# Fitting an antibody Fv to the Tsr0549 protein

The surface that this antibody covered on Tsr0549, a *Thermosynechococcus* protein, consisted mostly of β-strands, where aromatic and aliphatic side chains lay among several arginines. All structures and binding effects described here were predicted by computation, not measured.

Target, possibly one domain of the protein: MSIQLSKRRECGGTWVVDVDLGRSPTAEELATLAQRYGGRCRQFQQLVWLDLPSGRITASLRLSRLTMRLGDKTLEAAIIADLQQLAEGAVVTCGMDV

Starting Fv: VH: QVQLQESGPGLVKPSETLSLTCTVSGGSVSNDFHFNGWIRQPPGKGLEWIGSIFLNDVALYNPSLKSRVTISVDTSKNQFSLKMNSMTAADTAVYYCARIRITFLDDDSDDPDLPFDYWGQGTLVTVSS VL: QSALTQPPSVSGAPGQRVAISCTGSSANPDAFGSFHWYQQLPRTAPKLLIYGKDKRASGVPDRFSGSQSGTSASLVITGLQPEDEADYFCQSYDNSIDSFVFGTGTKVTVL

This is the structural model for those sequences.
């Protein structure tokens, strides 16, 4: 299943990327993603915030869409690729392919 | 600075639906660092949280009111709204819109601090026949 | 029955110290998040004073201070001034009922 992407501009001029995974993410999947990029997850109710070095991802454990507010296009592309693999059920094996 | 202003009818008949709107100025109604919320205060009494909404995606409601409350956001008008069904005399109160700031002030904590950092002036809603 | 209980009133003379307690109904240390405090002048909206247990909001004088121990919190006003006469509310998130909750309120009278 392919993820769906859209870009939009928020009030104040910030670009954001909305990602629809086709299913809701799990807290474990989000924690793994945050750890991979040196970030931290925080949770309140169904809401999860991934604080990353160059921005933030906001997600819900009950919605299929998450929002990326990142200032680094290389990081953005890498995370989108990881999210595509999560949506397909693939295991991400960082650093194991050497 | 961010300012919030309530608007809507001051008088509602029993069993009817209350509709209130909060207009946000000096900032966006929708972002990833706050909730938009509604609180009420019966005359001479304390404060009761009604509900709040994150962006236009995740709404949280006071469990005692959840069955009759809906909160929504209209980003094109920079507004958010409260709809409360089946009003009774016990619902007579000053209604405030407010913003709940999502802060991560302590790196040792997994839970955010969630203060109500901006409030509207309030609007009295009387439920009377 | 409120989850957060405050004394109905406290009083002090100008220049004195008053303290307002806010006590959670549960002794479970995970029952409540951080405590926040609001001042409500007559016929006005509440205004945030203290958030995250002990942080002052912008523009709040340093004679206001907050603290929290477990499920109890305290707001202290030193150097009490006539303009401090108001109602004060604590607030937290009650994890046991999944609701934001406000304290019962305390009227501060300046003698």
């Amino acid at each position: 299943m392919s993820i769906q992407l859209s870009k939009r501009r928020e009030c104040g001029g910030t670009w954001v990327v909305d990602v629809d995974l086709g299913r809701s993410p799990t807290a474990e999947e989000l924690a793994t993603l945050a750890q991979r990029y040196g970030g931290r997850c925080r949770q309140f109710q169904q809401l999860v915030w991934l604080d990353l070095p160059s921005g933030r991802i906001t997600a819900s454990l009950r919605l299929s869409r998450l929002t990326m507010r990142l200032g680094d296009k290389t990081l953005e592309a890498a995370i989108i690729a990881d999210l595509q693999q999560l949506a397909e059920g693939a295991v991400v094996t960082c650093g194991m392919d050497v | 600075q961010v300012q919030l202003q309530e608007s809507g009818p001051g008088l509602v008949k029993p069993s009817e639906t209350l509709s209130l709107t909060c207009t946000v100025s000096g900032g966006s109604v929708s972002n990833d660092f706050h909730f938009n919320g509604w609180i009420r205060q019966p005359p001479g009494k304390g404060l009761e949280w009604i509900g709040s909404i994150f962006l236009n995606d995740v709404a949280l409601y006071n469990p005692s009111l959840k069955s009759r409350v809906t909160i929504s956001v209209d980003t094109s008008k920079n507004q958010f709204s409260l709809k409360m069904n089946s009003m009774t005399a016990a619902d007579t109160a000053v209604y405030y819109c407010a913003r709940i700031r999502i802060t991560f002030l302590d790196d040792d904590s997994d839970d955010p601090d969630l203060p109500f950092d901006y409030w509207g002036q309030g609007t009295l809603v009387t439920v009377s026949s | 029955q409120s989850a957060l209980t405050q004394p109905p009133s406290v009083s002090g003379a100008p220049g004195q110290r008053v303290a307002i307690s806010c006590t959670g109904s549960s002794a479970n240390p995970d029952a409540f998040g951080s405590f926040h405090w609001y001042q409500q002048l007559p016929r006005t909206a509440p205004k945030l004073l203290i958030y995250g247990k002990d942080k002052r909001a912008s523009g709040v004088p340093d004679r206001f201070s907050g603290s929290q121990s477990g499920t109890s919190a305290s707001l202290v006003i030193t150097g009490l001034q006539p303009e401090d006469e108001a109602d004060y509310f604590c607030q937290s998130y009650d994890n046991s009922i999944d609701s934001f909750v406000f304290g019962t309120g305390t009227k501060v009278t300046v003698l």

Binder residues are marked HC (heavy chain) or LC (light chain), and unmarked residues belong to the target. Numbering is sequential along each chain. Each variant was made from, and compared with, the best design so far, called the incumbent.

## 1. HC I102T

HC Ile102, in CDR-H3, packed against the target's Trp49. Its replacement by threonine was inferior by the score. The contact persisted, but a smaller, more polar side chain probably covered the indole ring less well.

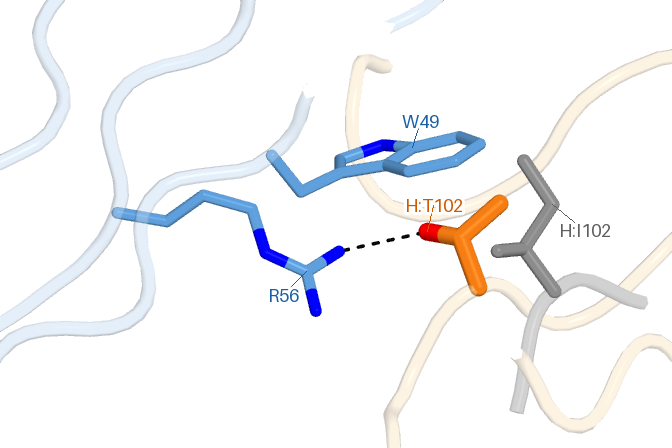
HC I102T near Trp49 and Arg56, with the old side chain gray, the new one orange and target residues blue. In every panel, a dashed line is a polar contact in that particular model; a bond that most other predictions lack is treated as absent in the text.

## 2. HC D32R, D57V and L114M

HC Asp32 formed salt bridges with Arg56 and Arg69, HC Asp57 paired with Arg65, and HC Leu114 lay against Phe44. The score rated this variant far inferior, and no reliable binding arrangement emerged. Removing two acids and adding a positive charge opposite arginines was the likely cause.

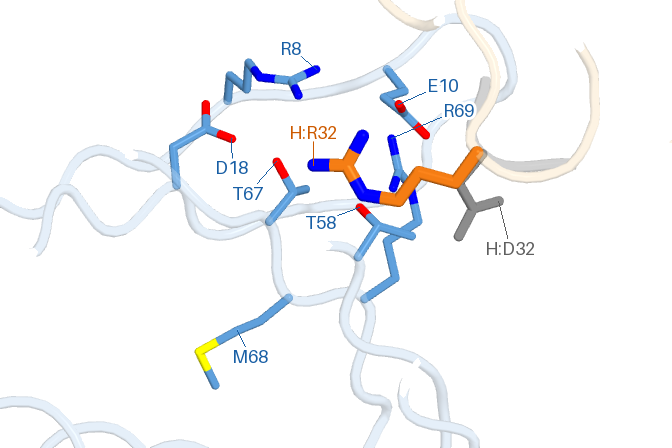
HC D32R laid onto the incumbent's pose, near Arg8, Glu10 and Arg69.

## 3. HC F33Y with LC D98E and F100L

HC Phe33, in CDR-H1, grazed Arg56. In CDR-L3, LC Asp98 hydrogen-bonded to Gln45 and LC Phe100 packed against Phe44. The variant was superior by the score and became the incumbent.

HC Tyr33 now rested on Arg69, LC Glu98 held Gln45 through a backbone hydrogen bond, and LC Leu100 still met Phe44. Tyrosine offers both a ring and a hydroxyl, which may suit an arginine-rich edge, but no replacement was tested alone.

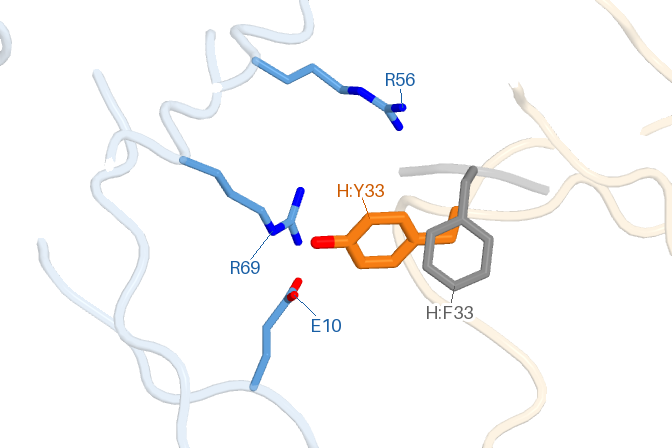
HC F33Y near Glu10, Arg56 and Arg69.

## 4. HC N56L

HC Asn56, in CDR-H2, had no persistent partner on the target. By the score, leucine here was inferior. It found no partner either, so the contacts did not explain the result.

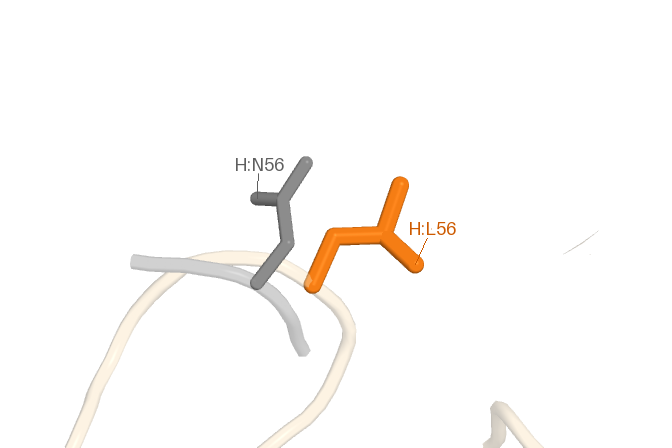
HC N56L, with no target residue close enough to draw.

## 5. HC N56L and I102V with LC L100F

HC Asn56 lacked a steady contact, HC Ile102 touched Trp49, and LC Leu100 touched Phe44. This combination proved inferior by the score. HC Val102 and LC Phe100 kept those partners and HC Leu56 gained none, while the salt bridge from HC Asp57 to Arg65 disappeared. HC N56L, unfavorable alone, may have accounted for the decline.

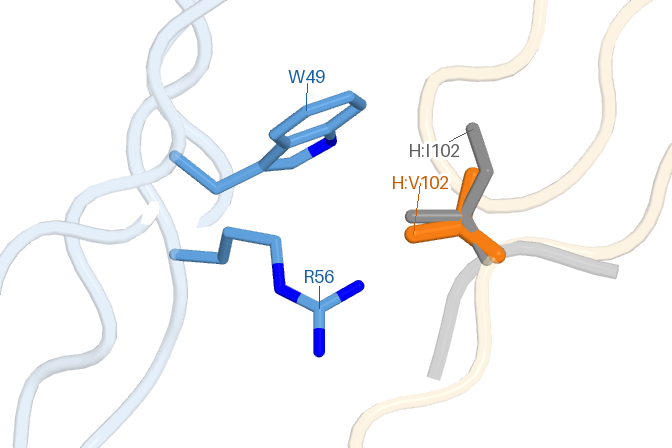
HC I102V near Trp49 and Arg56.

## 6. HC N31D, L55H and L105G

HC Asn31 and HC Leu105 made no lasting target contacts, and HC Leu55 only brushed Arg65. Superior by the score, this variant took over as incumbent.

HC Asp31 remained unengaged, HC His55 lightly touched Thr58, Thr67 and Arg69, and HC Gly105 approached Arg40 and Arg42. The binder shifted, giving HC Ser30 hydrogen bonds to Glu10 and Arg69, and HC Asp32 a backbone hydrogen bond with Trp49. The benefit may have come from this reseating of CDR-H1, which could not be assigned to one replacement.

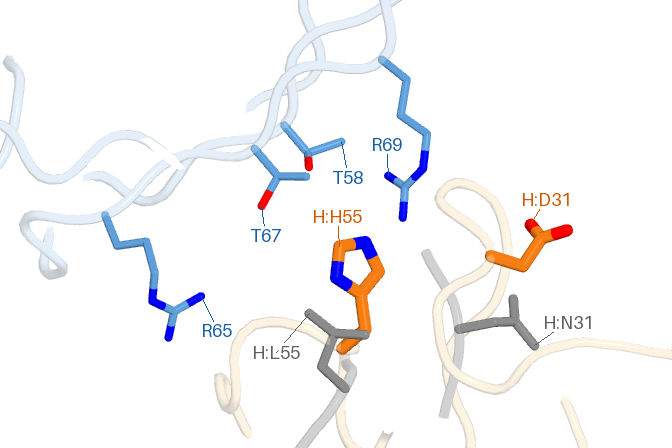
HC L55H and N31D, with Thr58, Arg65, Thr67 and Arg69.

## 7. HC V58F and G105P with LC Y93L

HC Val58 packed against Gln46, Leu47 and Leu63, while HC Gly105 skimmed Arg40 and Arg42. LC Tyr93 lay on Phe44 and hydrogen-bonded to Gln45. The score found the variant about equal to the incumbent, which stayed.

HC Phe58 met Leu47, Ser60 and Leu63, HC Pro105 engaged Arg42, and LC Leu93 kept only Phe44. The pose moved, and added packing apparently offset lost hydrogen bonds, including those CDR-H1 had just gained.

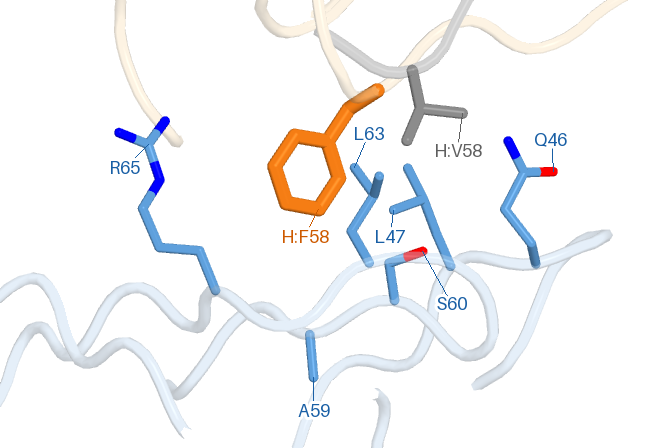
HC V58F near Gln46, Leu47, Ser60 and Leu63.

## 8. HC H55W and V58R with LC Y93F

HC His55 lightly touched Thr58, Thr67 and Arg69, HC Val58 sat against Gln46, Leu47 and Leu63, and LC Tyr93 contacted Phe44 and Gln45. The result was far inferior by the score, with no dependable pose. Possible causes included a charge placed against leucines, crowding by tryptophan and loss of the tyrosine hydroxyl.

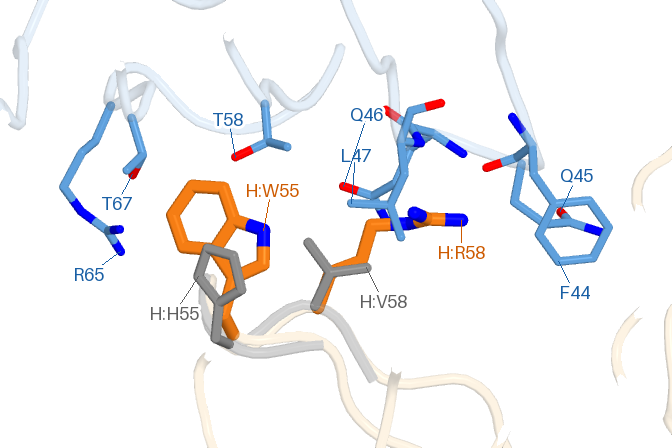
HC V58R and H55W laid onto the incumbent's pose, near Gln46, Leu47, Thr58 and Thr67.

## 9. HC F54L, L60K and D108R

HC Phe54 spanned Leu47, Trp49 and Thr58, HC Leu60 touched Gln45, and HC Asp108 formed salt bridges with Arg40 and Arg42. By the score the variant was far inferior, and it could not be placed with confidence. Charge reversal beside two arginines probably compounded the loss of an aromatic ring.

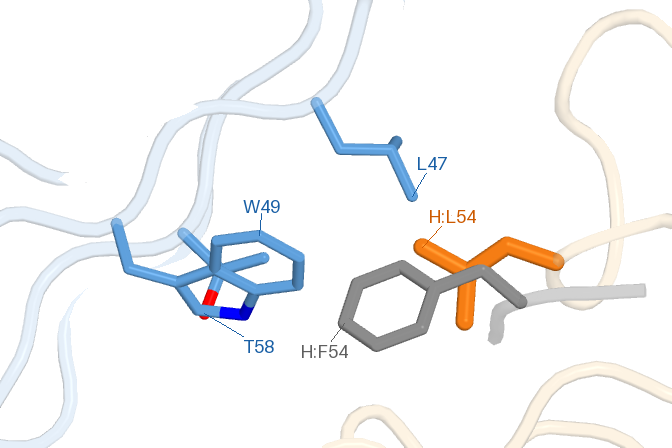
HC F54L with Leu47, Trp49 and Thr58.

## 10. HC S30N, D32E and F104N

HC Ser30 hydrogen-bonded to Glu10 and Arg69, HC Asp32 paired with Arg56 and Arg69, and HC Phe104 packed against Arg42 and Trp49. These replacements gave a design inferior by the score.

In a shifted pose, HC Asn30 lost both partners and HC Asn104 made only a backbone hydrogen bond with Arg42. HC Glu32 kept Arg69 but lost Arg56 and neared the like-charged Glu10. Conserving charge did not seem to conserve fit, although reduced coverage of Trp49 could also have mattered.

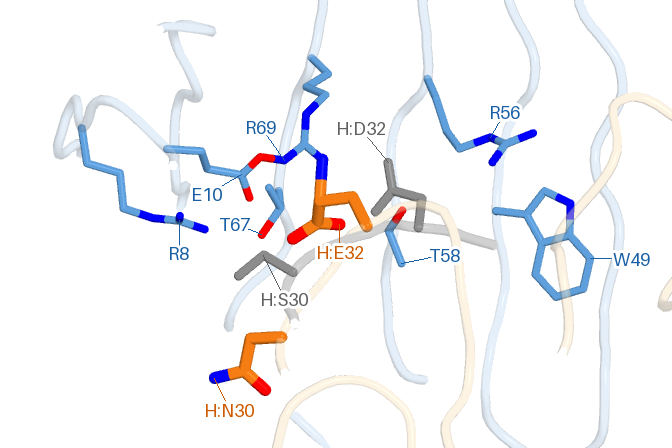
HC D32E and S30N near Glu10, Arg56 and Arg69.

## 11. HC L60F

HC Leu60, in CDR-H2, packed against Gln45. Phenylalanine was superior by the score and was carried forward in a new incumbent. The ring retained Gln45 and also reached Leu47, probably burying more nonpolar surface. Elsewhere, HC His55 settled onto Thr67 and framework residue HC Asn78 met Cys11.

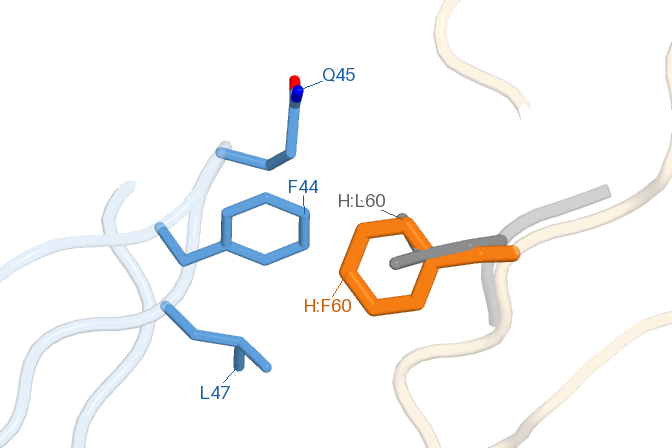
HC L60F near Phe44, Gln45 and Leu47.

## 12. HC H55L and F60L with LC L100F

HC His55 now packed against Thr67 and hydrogen-bonded to Arg69, HC Phe60 covered Gln45 and Leu47, and LC Leu100 had no steady contact. Restoring all three starting residues was far inferior by the score. Each made only glancing contacts, and HC Ser30 lost its hydrogen bonds. The two CDR-H2 rings had probably helped hold the binder in position.

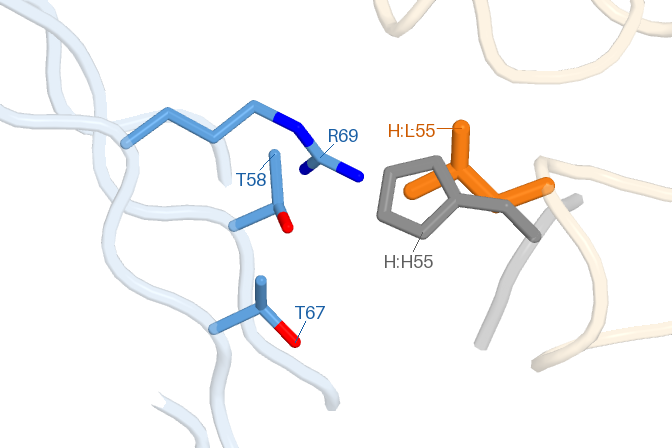
HC H55L near Thr58, Thr67 and Arg69.

## 13. HC D108G, D111E and L114N

Within CDR-H3, HC Asp108 paired with Arg40 and Arg42, HC Asp111 grazed Gln43 and Phe44, and HC Leu114 packed against Phe44. The score judged the variant inferior. HC Gly108 could form no salt bridges, HC Glu111 remained marginal, and HC Asn114 left Phe44. Both the electrostatic and the hydrophobic loss probably contributed.

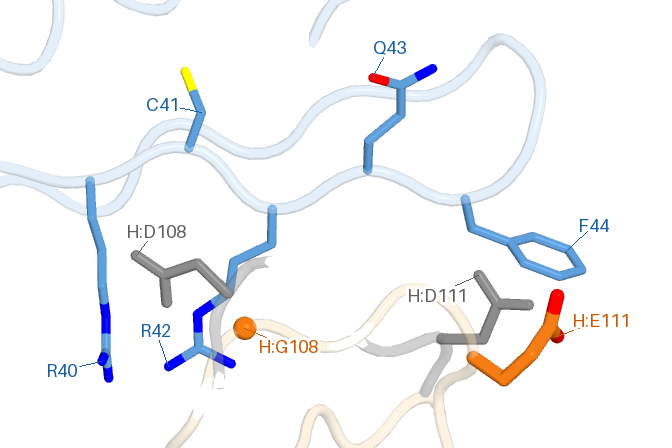
HC D108G and D111E near Arg40, Arg42, Gln43 and Phe44.

## 14. HC F54L, D108T and D111Q

HC Phe54 contacted Leu47, Trp49 and Thr58, HC Asp108 bridged Arg40 and Arg42, and HC Asp111 lay loosely by Gln43 and Phe44. This variant was far inferior by the score.

HC Leu54 reached only Leu47, HC Thr108 made just a backbone hydrogen bond with Arg40, and HC Gln111 brushed Gln43. The binder moved and CDR-H1 lost polar contacts. As in variant 9, giving up ring and acid together appeared costly.

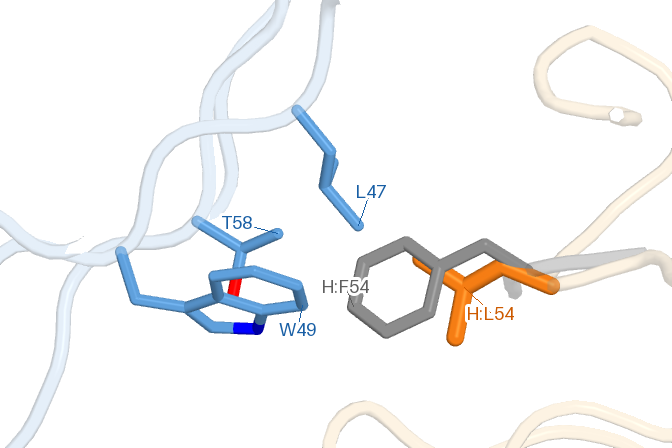
HC F54L beside Leu47, Trp49 and Thr58.

## 15. HC H55A

HC His55 lay against Thr67 and hydrogen-bonded to Arg69. Alanine was inferior by the score. It made no steady contact, and a new hydrogen bond from HC Asn56 to Arg65 did not compensate. This isolated replacement supported a role for histidine, probably because its ring can both pack and hydrogen-bond.

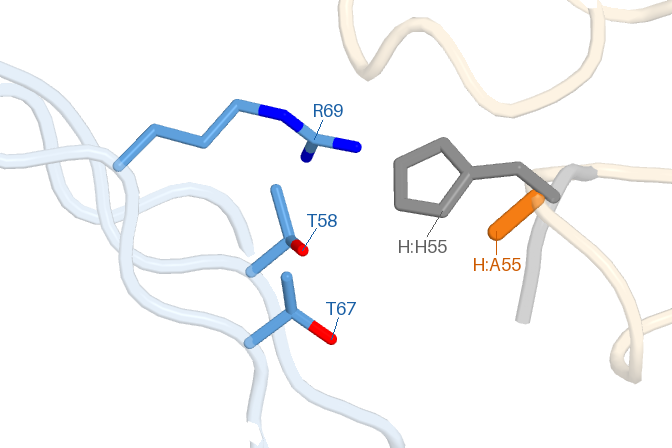
HC H55A near Thr58, Thr67 and Arg69.

## 16. HC F35L, H55P and N56R

HC Phe35 packed against Phe44 and Leu47, HC His55 engaged Thr67 and Arg69, and HC Asn56 made a backbone hydrogen bond with Arg65. By the score, the variant fell far below the incumbent.

The pose shifted, HC Leu35 merely grazed Leu47, and HC Pro55 lost contact. HC Arg56 bonded to Asp18 and Thr67 but sat near Arg8 and Arg65. Repulsion and lost packing likely outweighed its new bonds.

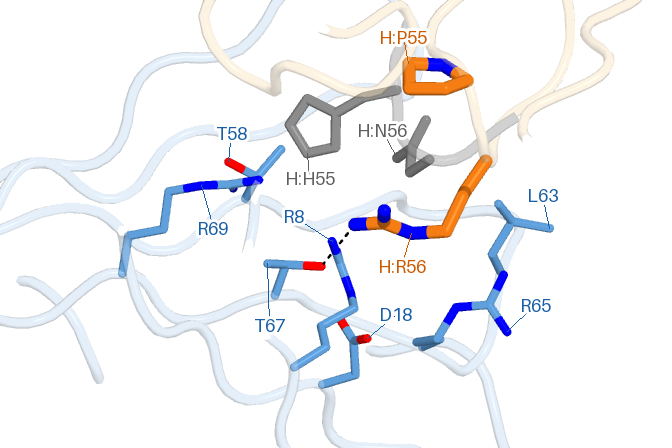
HC N56R and H55P near Arg8, Asp18, Arg65 and Thr67.

## What this target wants from a binder

Variant 11 was the best overall, far superior to the start by the score and with a confidently predicted interface. It carried HC N31D, F33Y, L55H, L60F and L105G, with LC D98E and F100L.

Final Fv: VH: QVQLQESGPGLVKPSETLSLTCTVSGGSVSDDYHFNGWIRQPPGKGLEWIGSIFHNDVAFYNPSLKSRVTISVDTSKNQFSLKMNSMTAADTAVYYCARIRITFGDDDSDDPDLPFDYWGQGTLVTVSS VL: QSALTQPPSVSGAPGQRVAISCTGSSANPDAFGSFHWYQQLPRTAPKLLIYGKDKRASGVPDRFSGSQSGTSASLVITGLQPEDEADYFCQSYDNSIESLVFGTGTKVTVL

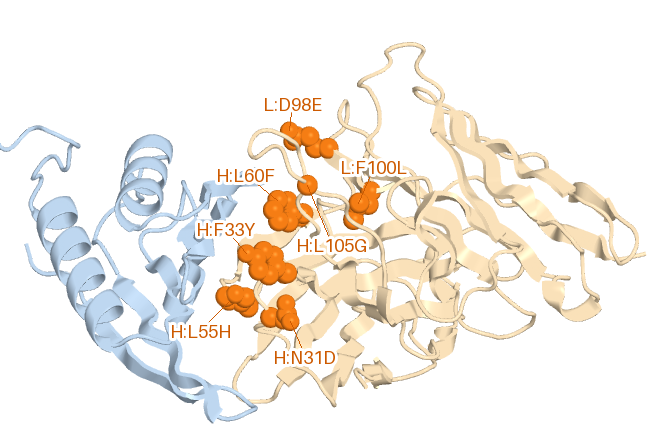
The final complex, with the target pale blue, the binder pale orange and side chains differing from the start as orange spheres.

The predictions favored broad nonpolar coverage of Phe44, Leu47 and Trp49, supplied by phenylalanines at HC 35, 54, 60 and 104, with HC Ile102, HC Leu114 and LC Tyr93. Around this patch they favored short acids facing arginines: HC Asp32 at Arg56 and Arg69, HC Asp57 at Arg65, and HC Asp108 at Arg40 and Arg42. HC Ser30, HC Tyr33 and HC His55 added hydrogen bonds along the polar edge.

Single replacements supported phenylalanine over leucine at HC 60, histidine over alanine at HC 55, isoleucine over threonine at HC 102, and asparagine over leucine at HC 56. The other preferences rested on contacts and grouped replacements. The predictions disfavored shrinking the heavy-chain rings, removing the paired acids and adding positive charge: every variant that introduced arginine was far inferior by the score.